Researcher: The target is an ArnR1-like winged helix-turn-helix domain-containing protein from Stygiolobus, possibly just one domain of it: MTKKRSTAEIIYSILNACRERTNKTKIMYASALNFAELKKYLDILVKSGYLKEENEGKNSYYVISESGNRLLQILEKYVHLLHEKEELESQLGDVLSKFRE

The starting design is a 90-residue minibinder: MPEYSEEEKEIARSIIRILKENGVDLEIRKNGVIVRFEKDGEPIELVIDFKKKDSQEAFDMFSDVLQELLEKEGLSDDDVLLFFDILRNQ

Here is the predicted structure of the unmutated complex.
């Protein structure tokens, strides 16, 4: 099992996918969420004002709001720092593991 | 692996049937799907991998084709989402 993504990484993937108007199935692929997870995240992001939802008949479309775009800028920095931290931990892993044994 | 009701599985089977009736062939693979159809007389093959997540462009194209067909059939985008969820968890 690969490392589980943080909530921040998941939200980043969703907002990044919604930079341009898109639908749920394209967001699902981009975010790698299952059906139930995706619907939960989208509901929260819309209710919190980070995504705009546009319903056209039986279909829903999503696009990032102004506040969502500001959140996305924060998340881009956060995800970058997280990946740098993980890289450093990997480089230190051999040494640090010796002190845990 | 999520469990799906018989009703949910039937929705997925119906979508496969609709696609085939409209000239869109699906070859289901362990971690993906190959989609084959014609556009303007030219054969199109989309290779989608759900595990590697490197097929966004192909997936988007398939999603657009599917959405267009299913609107005519009266299916919702939740039905489409369920379909992809089932395909991914084969």
């Amino acid at each position: 099992m690969t490392k589980k993504r943080s909530t921040a990484e998941i939200i980043y993937s969703i907002l990044n996918a919604c930079r341009e108007r898109t639908n749920k199935t394209k967001i699902m692929y981009a975010s790698a969420l299952n059906f139930a997870e995706l619907k939960k995240y989208l509901d929260i992001l819309v209710k919190s004002g980070y995504l705009k939802e546009e319903n056209e008949g039986k279909n829903s479309y999503y696009v990032i709001s102004e506040s969502g775009n500001r959140l996305l800028q924060i998340l881009e920095k956060y995800v970058h720092l997280l990946h740098e931290k993980e890289e450093l931990e990997s480089q230190l892993g051999d040494v640090l593991s010796k002190f845990r044994e | 692996m999520p469990e799906y009701s018989e009703e949910e599985k039937e929705i997925a089977r119906s979508i496969i049937r609709i696609l085939k009736e409209n000239g869109v062939d699906l070859e289901i693979r362990k971690n993906g799907v190959i989609v084959r159809f014609e556009k303007d007389g030219e054969p199109i093959e989309l290779v989608i991998d759900f595990k590697k997540k490197d097929s966004q462009e192909a997936f988007d194209m398939f999603s657009d084709v599917l959405q267009e067909l299913l609107e005519k059939e009266g299916l919702s985008d939740d039905d489409v989402l369920l379909f992809f969820d089932i395909l991914r968890n084969q």

What does the site look like?

Modeller: The target presents a helical stretch from Lys24 to Ala30, with Phe35 and Lys58 to Ser60 nearby. The binder meets it with strand 3, helices 2 and 3, and adjoining loops. All structures and binding outcomes here are computed, not measured. Each trial edits the baseline, the best binder so far.

Researcher: If the starting design acquires D60N, which way does binding move?

Modeller: Upward, in the prediction, so this becomes the baseline. Asn60 in helix 2 rests against target Lys26 as aspartate did, and binder Gln56 gains a hydrogen bond to that lysine's backbone. The charge here seems dispensable.

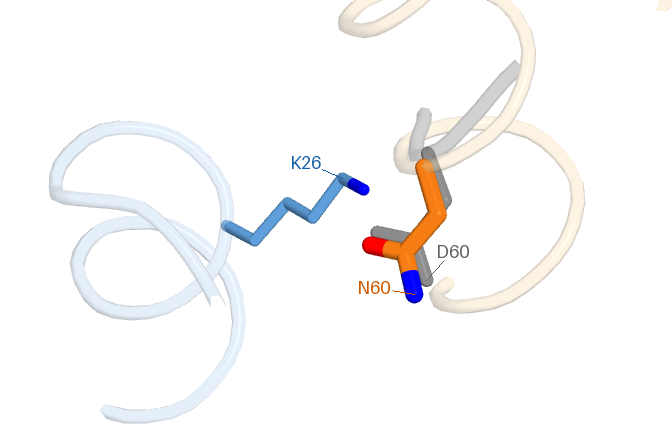
D60N beside target Lys26, with the old side chain gray, the new one orange and target residues blue, as in all close-ups. These views use one predicted model apiece and draw its polar contacts as dashes; the text follows the consensus of the predictions, so the two can differ.

Researcher: Do I48L and D78Q hurt binding?

Modeller: Yes, predicted binding falls sharply, with no reliable docking. Ile48 in strand 3 lay against target Tyr29, and Asp78 in helix 3 formed salt bridges with target Lys24 and Lys39, which neutral glutamine cannot. Either edit could be responsible.

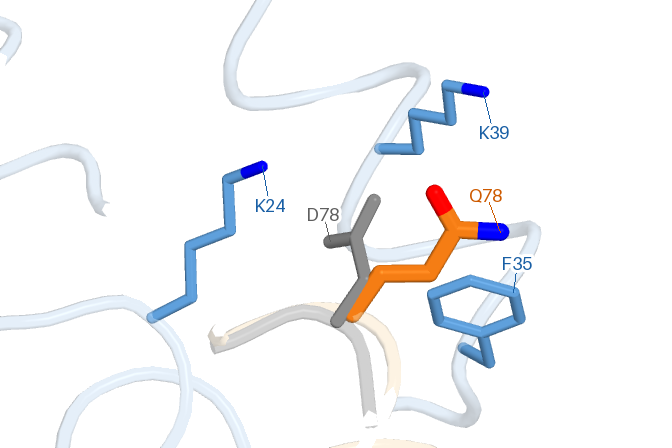
D78Q with target Lys24, Phe35 and Lys39.

Researcher: How do L75E and S76E affect the bound state?

Modeller: It is predicted to be essentially unaltered, so the baseline stays. In this loop, position 75 still grazes target Lys58 and position 76 still leans on it. Neither glutamate forms a salt bridge.

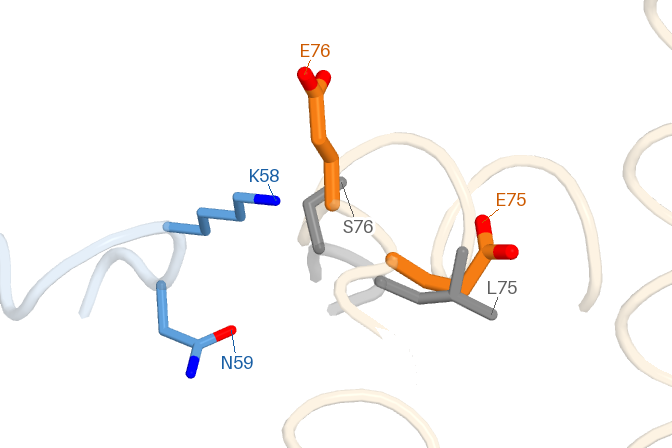
L75E and S76E near target Lys58 and Asn59.

Researcher: Suppose the baseline acquires E71I. Where does binding go?

Modeller: Most likely down. Both side chains only brush target Asn59, but binder Gln67 loses its hydrogen bond to target Asn23, so the cost may be indirect.

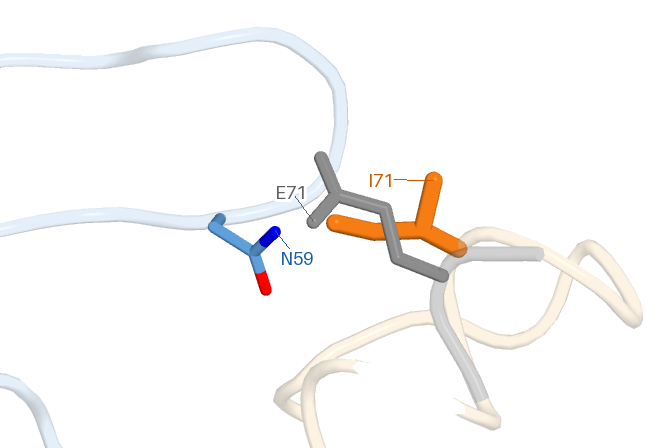
E71I near target Asn59.

Researcher: Do F50V and D85P weaken binding?

Modeller: Yes, greatly, in the prediction, and no dependable pose emerges. Loop residue Phe50 contacted target Tyr29, and Asp85 contacted target Phe35. Valine offers less surface, while proline may disrupt helix 3.

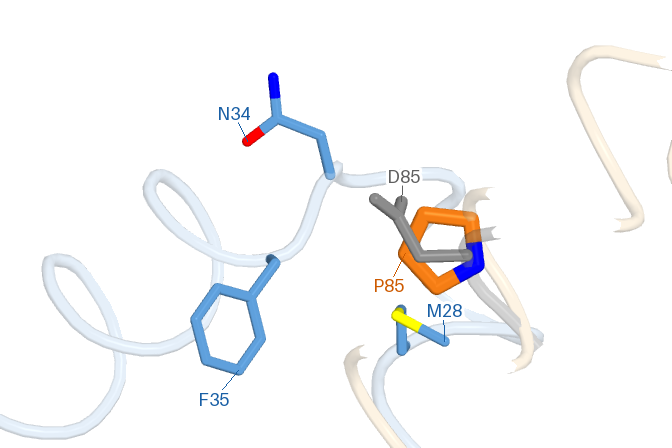
D85P with target Met28, Asn34 and Phe35.

Researcher: What do D77Y and F84P do to the bound state?

Modeller: They are predicted to destabilise it severely, leaving the pose uncertain. Asp77 paired with target Lys24 and hydrogen-bonded along target Lys58 to Ser60, while Phe84 covered target Thr25 and Met28. Losing the charge or putting proline in helix 3 could each explain it.

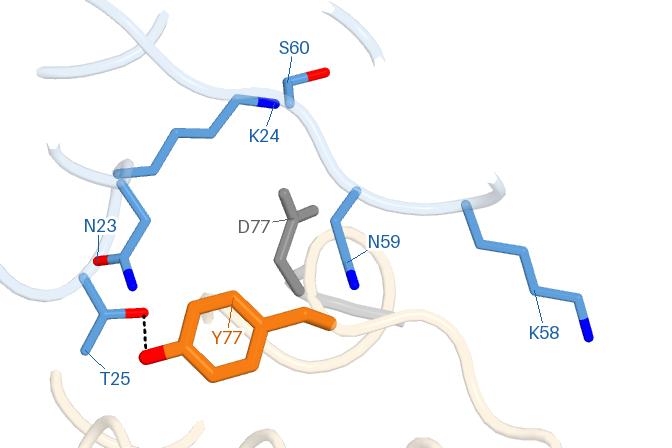
D77Y with target Asn23 to Thr25 and Lys58 to Ser60.

Researcher: With Q67L and L82I, which way does binding move?

Modeller: Upward, most likely, and both edits enter the baseline. Leu67 gives up a hydrogen bond to target Asn23, keeping only light contact. Ile82 settles against target Phe35, which leucine did not steadily reach, and binder Asp78 also touches that ring. The added packing may outweigh the lost bond.

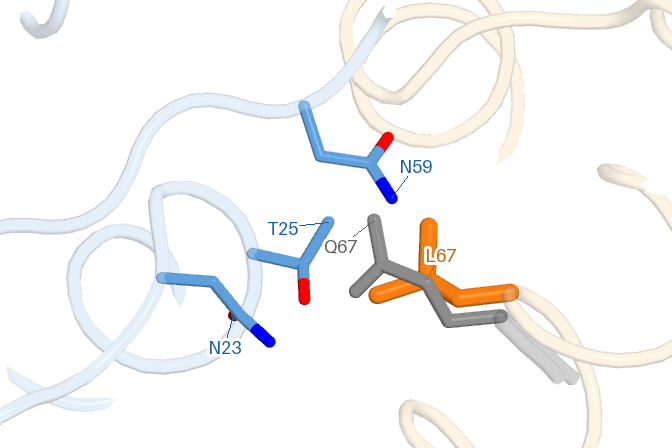
Q67L near target Asn23, Thr25 and Asn59.

Researcher: Do Q56M and L67Q hurt binding?

Modeller: Yes, heavily, by the prediction, although Gln67 hydrogen-bonds to target Asn23 and Asn59. Met56 still contacts target Tyr29 and Ala30 but cannot make glutamine's bond to the target Lys26 backbone. Binder Ser55, Phe59 and Ser63 also lose contacts, suggesting a wider loosening.

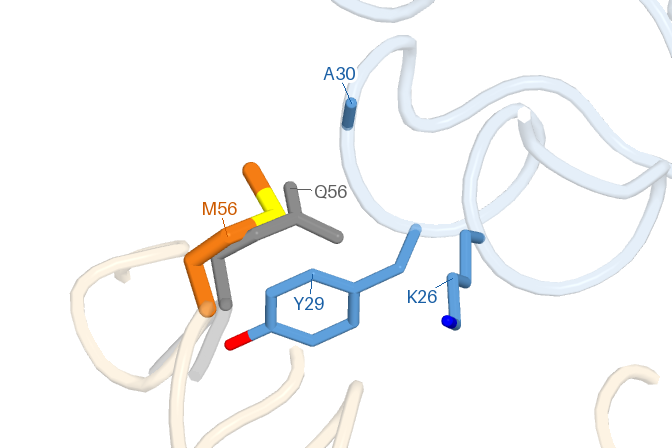
Q56M with target Lys26, Tyr29 and Ala30.

Researcher: How would you characterise the bound state with D78K and V80T?

Modeller: Destabilised, as modelled. Thr80 keeps valine's contact with target Thr25, but Lys78 replaces the salt bridge to target Lys24 with a like charge, a plausible cost. Binder Ile82 also leaves target Phe35.

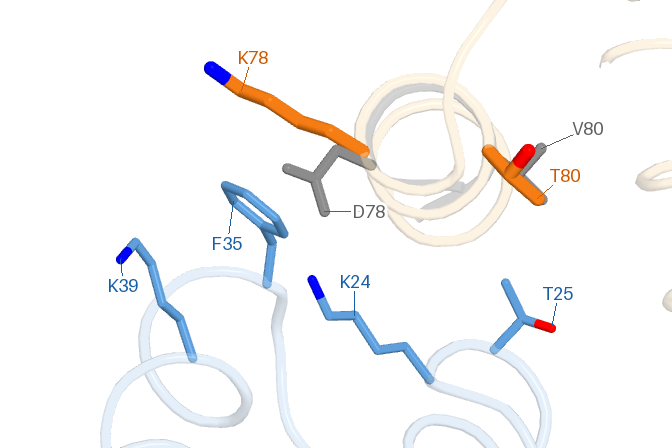
D78K and V80T with target Lys24, Thr25, Phe35 and Lys39.

Researcher: If the baseline takes K53F and D78P, where does binding head?

Modeller: Most likely far down, with no trustworthy pose. Loop residue Lys53 touched target Ala32 and sat near the like charge of target Arg5. Any relief of that repulsion may be swamped by proline removing Asp78's salt bridge and constraining helix 3.

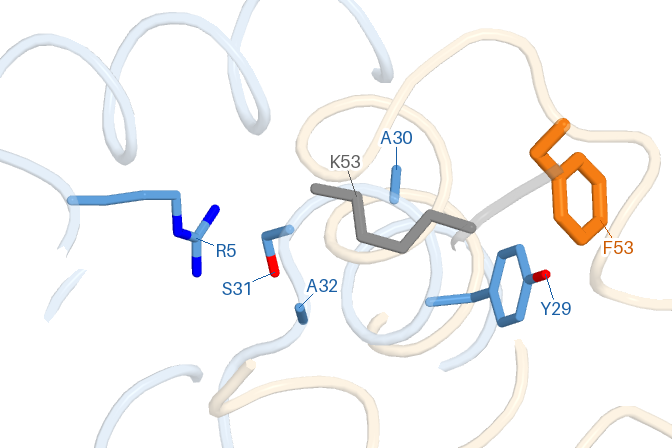
K53F laid onto the earlier design's pose, with target Arg5 and Tyr29 to Ala32.

Researcher: Do N60S and F84R impair binding?

Modeller: Yes, the predicted loss is large and the docking unreliable. Serine shortens the side chain facing target Lys26. Arginine puts a charge where phenylalanine covered target Thr25 and Met28, probably a poor match, though the effects cannot be separated.

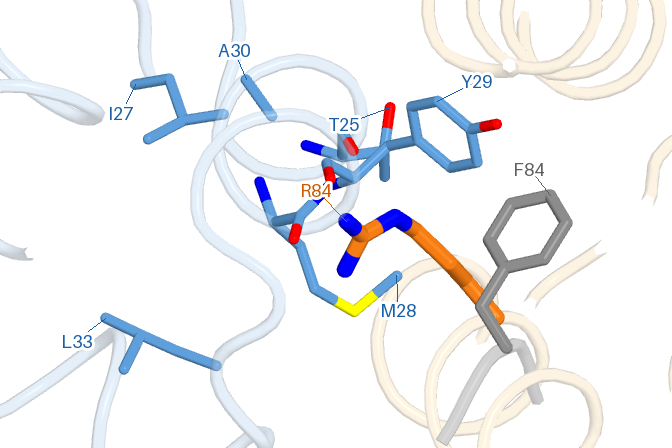
F84R laid onto the earlier design's pose, with target Thr25, Ile27 to Ala30 and Leu33.

Researcher: What is the impact of G74S and D78A on the bound state?

Modeller: It is expected to be less stable. Ala78 still touches target Phe35 but cannot pair with target Lys24. Ser74 loses glycine's backbone bond to target Lys58, and although binder Glu71 and Glu73 gain such bonds, Asp77 slips off target Asn59.

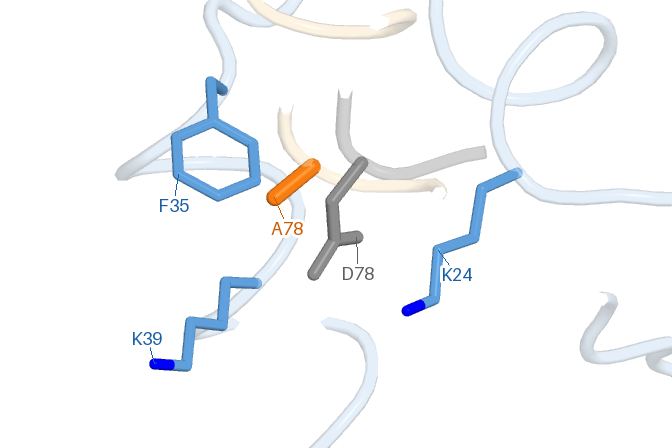
D78A with target Lys24, Phe35 and Lys39.

Researcher: Given D64N and R88Q, which way does binding shift?

Modeller: Downward, the prediction says. Asn64 reduces a salt bridge with target Lys26 to a hydrogen bond, and Gln88 loses arginine's bond to the target Leu33 backbone. Either could contribute.

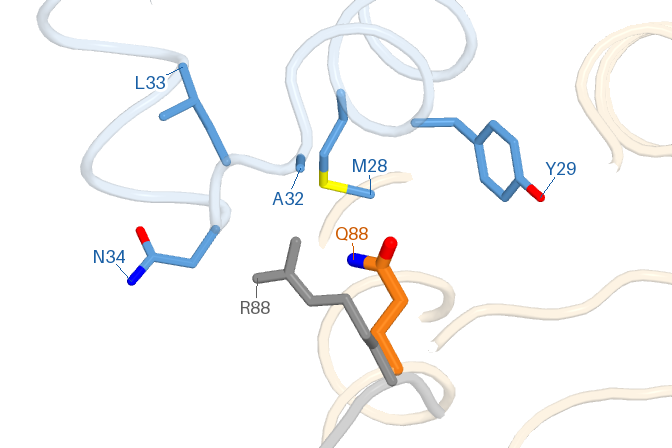
R88Q with target Met28, Tyr29 and Ala32 to Asn34.

Researcher: Does R88M hurt binding?

Modeller: No, predicted binding is essentially unchanged, and the baseline stands. Methionine trades the bond to target Leu33 for nonpolar contact with target Met28. That bond thus seems replaceable, which casts some suspicion on D64N.

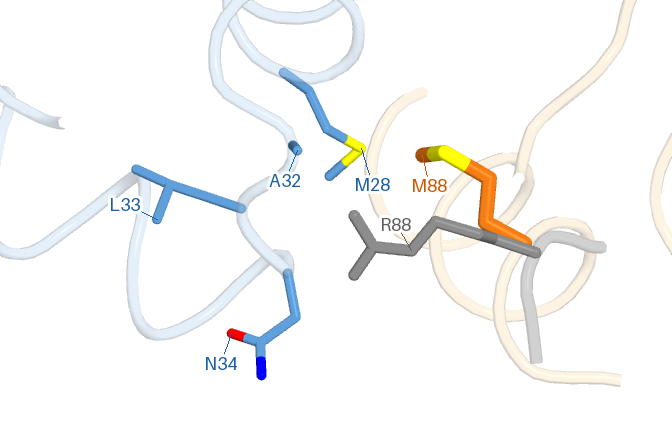
R88M with target Met28 and Ala32 to Asn34.

Researcher: How does the bound state respond to S63N and D64T?

Modeller: It is strongly destabilised in the prediction. Asn63 keeps serine's hydrogen bond to target Thr25 and adds one to target Asn23, but Thr64 has no steady partner. Losing the salt bridge to target Lys26 is the likelier cause.

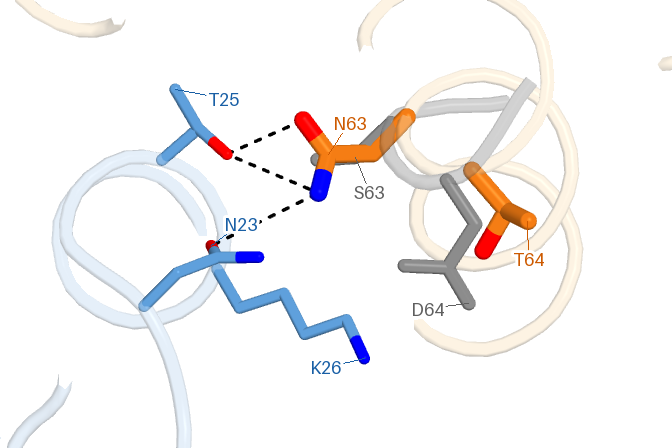
S63N and D64T with target Asn23, Thr25 and Lys26.

Researcher: Imagine the baseline with F50Y and L67F. Where does binding go?

Modeller: Probably down. Tyr50 stays against target Tyr29, and Phe67 meets target Asn23 and Thr25 more fully than leucine did. Binder Ser55 loses a hydrogen bond to target Tyr29, but it also did so harmlessly with L75E and S76E, so the contacts leave this unexplained.

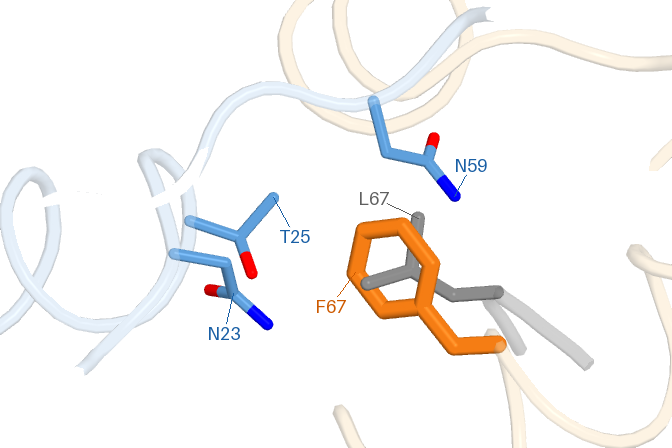
L67F with target Asn23, Thr25 and Asn59.

Researcher: Do V80E and L81A hurt binding?

Modeller: No, they are predicted to help, and both join the baseline. Glu80 adds a hydrogen bond to valine's contact with target Thr25. Leu81 touched target Lys24, Thr25, Met28, Phe35 and Leu38, whereas alanine keeps only Phe35. Binder Glu71 gains a bond to target Asn59, and binder Asp85 reaches target Phe35. Perhaps the smaller residue lets helix 3 settle better.

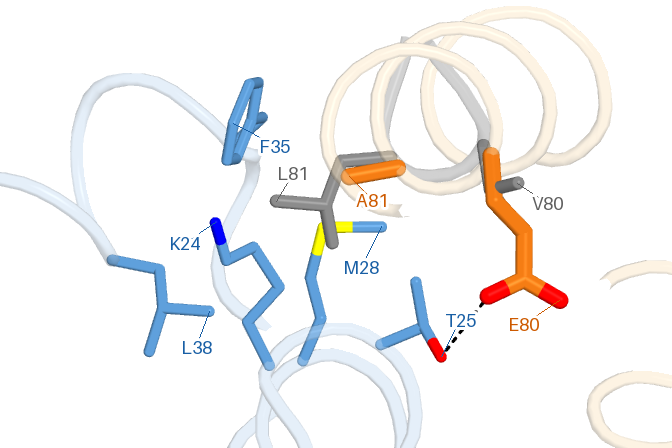
V80E and L81A with target Lys24, Thr25, Met28, Phe35 and Leu38.

Researcher: How would you characterise the effect of S63V and R88M on the bound state?

Modeller: It is predicted to be stabilised, so both are kept. Val63 exchanges serine's hydrogen bond for packing against target Thr25 and Lys26, and Met88 again swaps the target Leu33 bond for contact with target Met28. R88M alone was neutral on an earlier baseline, which tentatively points to valine. Binder Glu80 loses its contacts with target Thr25, so those seem inessential.

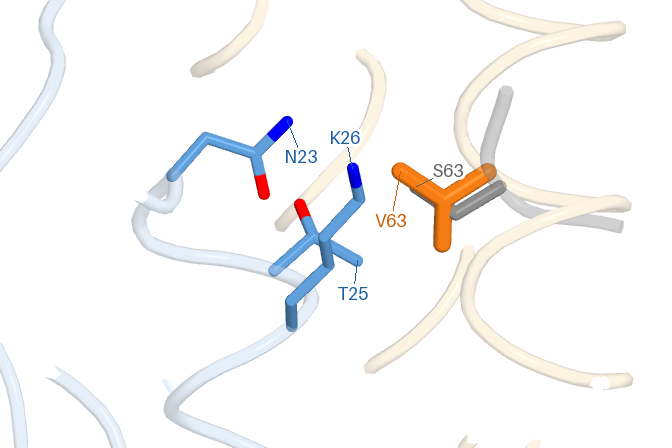
S63V with target Asn23, Thr25 and Lys26.

Researcher: Which design is best overall?

Modeller: That last one, carrying D60N, S63V, Q67L, V80E, L81A, L82I and R88M. It has a confidently modelled interface and is predicted to bind far better than the start: MPEYSEEEKEIARSIIRILKENGVDLEIRKNGVIVRFEKDGEPIELVIDFKKKDSQEAFNMFVDVLLELLEKEGLSDDDEAIFFDILMNQ

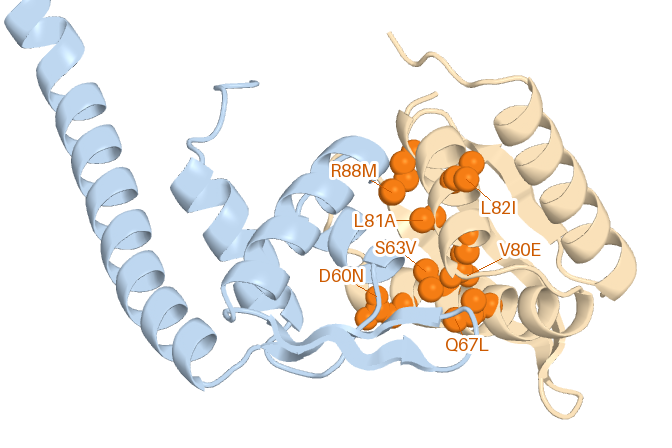
The final complex, with the target pale blue, the binder pale orange and side chains that differ from the start as orange spheres.

Researcher: So what does this target want from a binder?

Modeller: The predictions favor acidic residues facing its lysines: Asp64 for target Lys26, and Asp77 and Asp78 for target Lys24. They favor binder Ile48, Phe50 and Phe59 around target Tyr29, Gln56 bonding to the target backbone, and neutral Asn60 beside target Lys26. Nonpolar residues suit the remaining patches: Val63 and Phe84 at target Thr25, small Ala81 and Ile82 at target Phe35, and optionally Met88 at target Met28.

They disfavor removing those aspartates, placing proline in helix 3, a positive charge at 78 or 84, and isoleucine in place of Glu71. Most of these preferences come from paired edits, so the role of each residue remains an inference.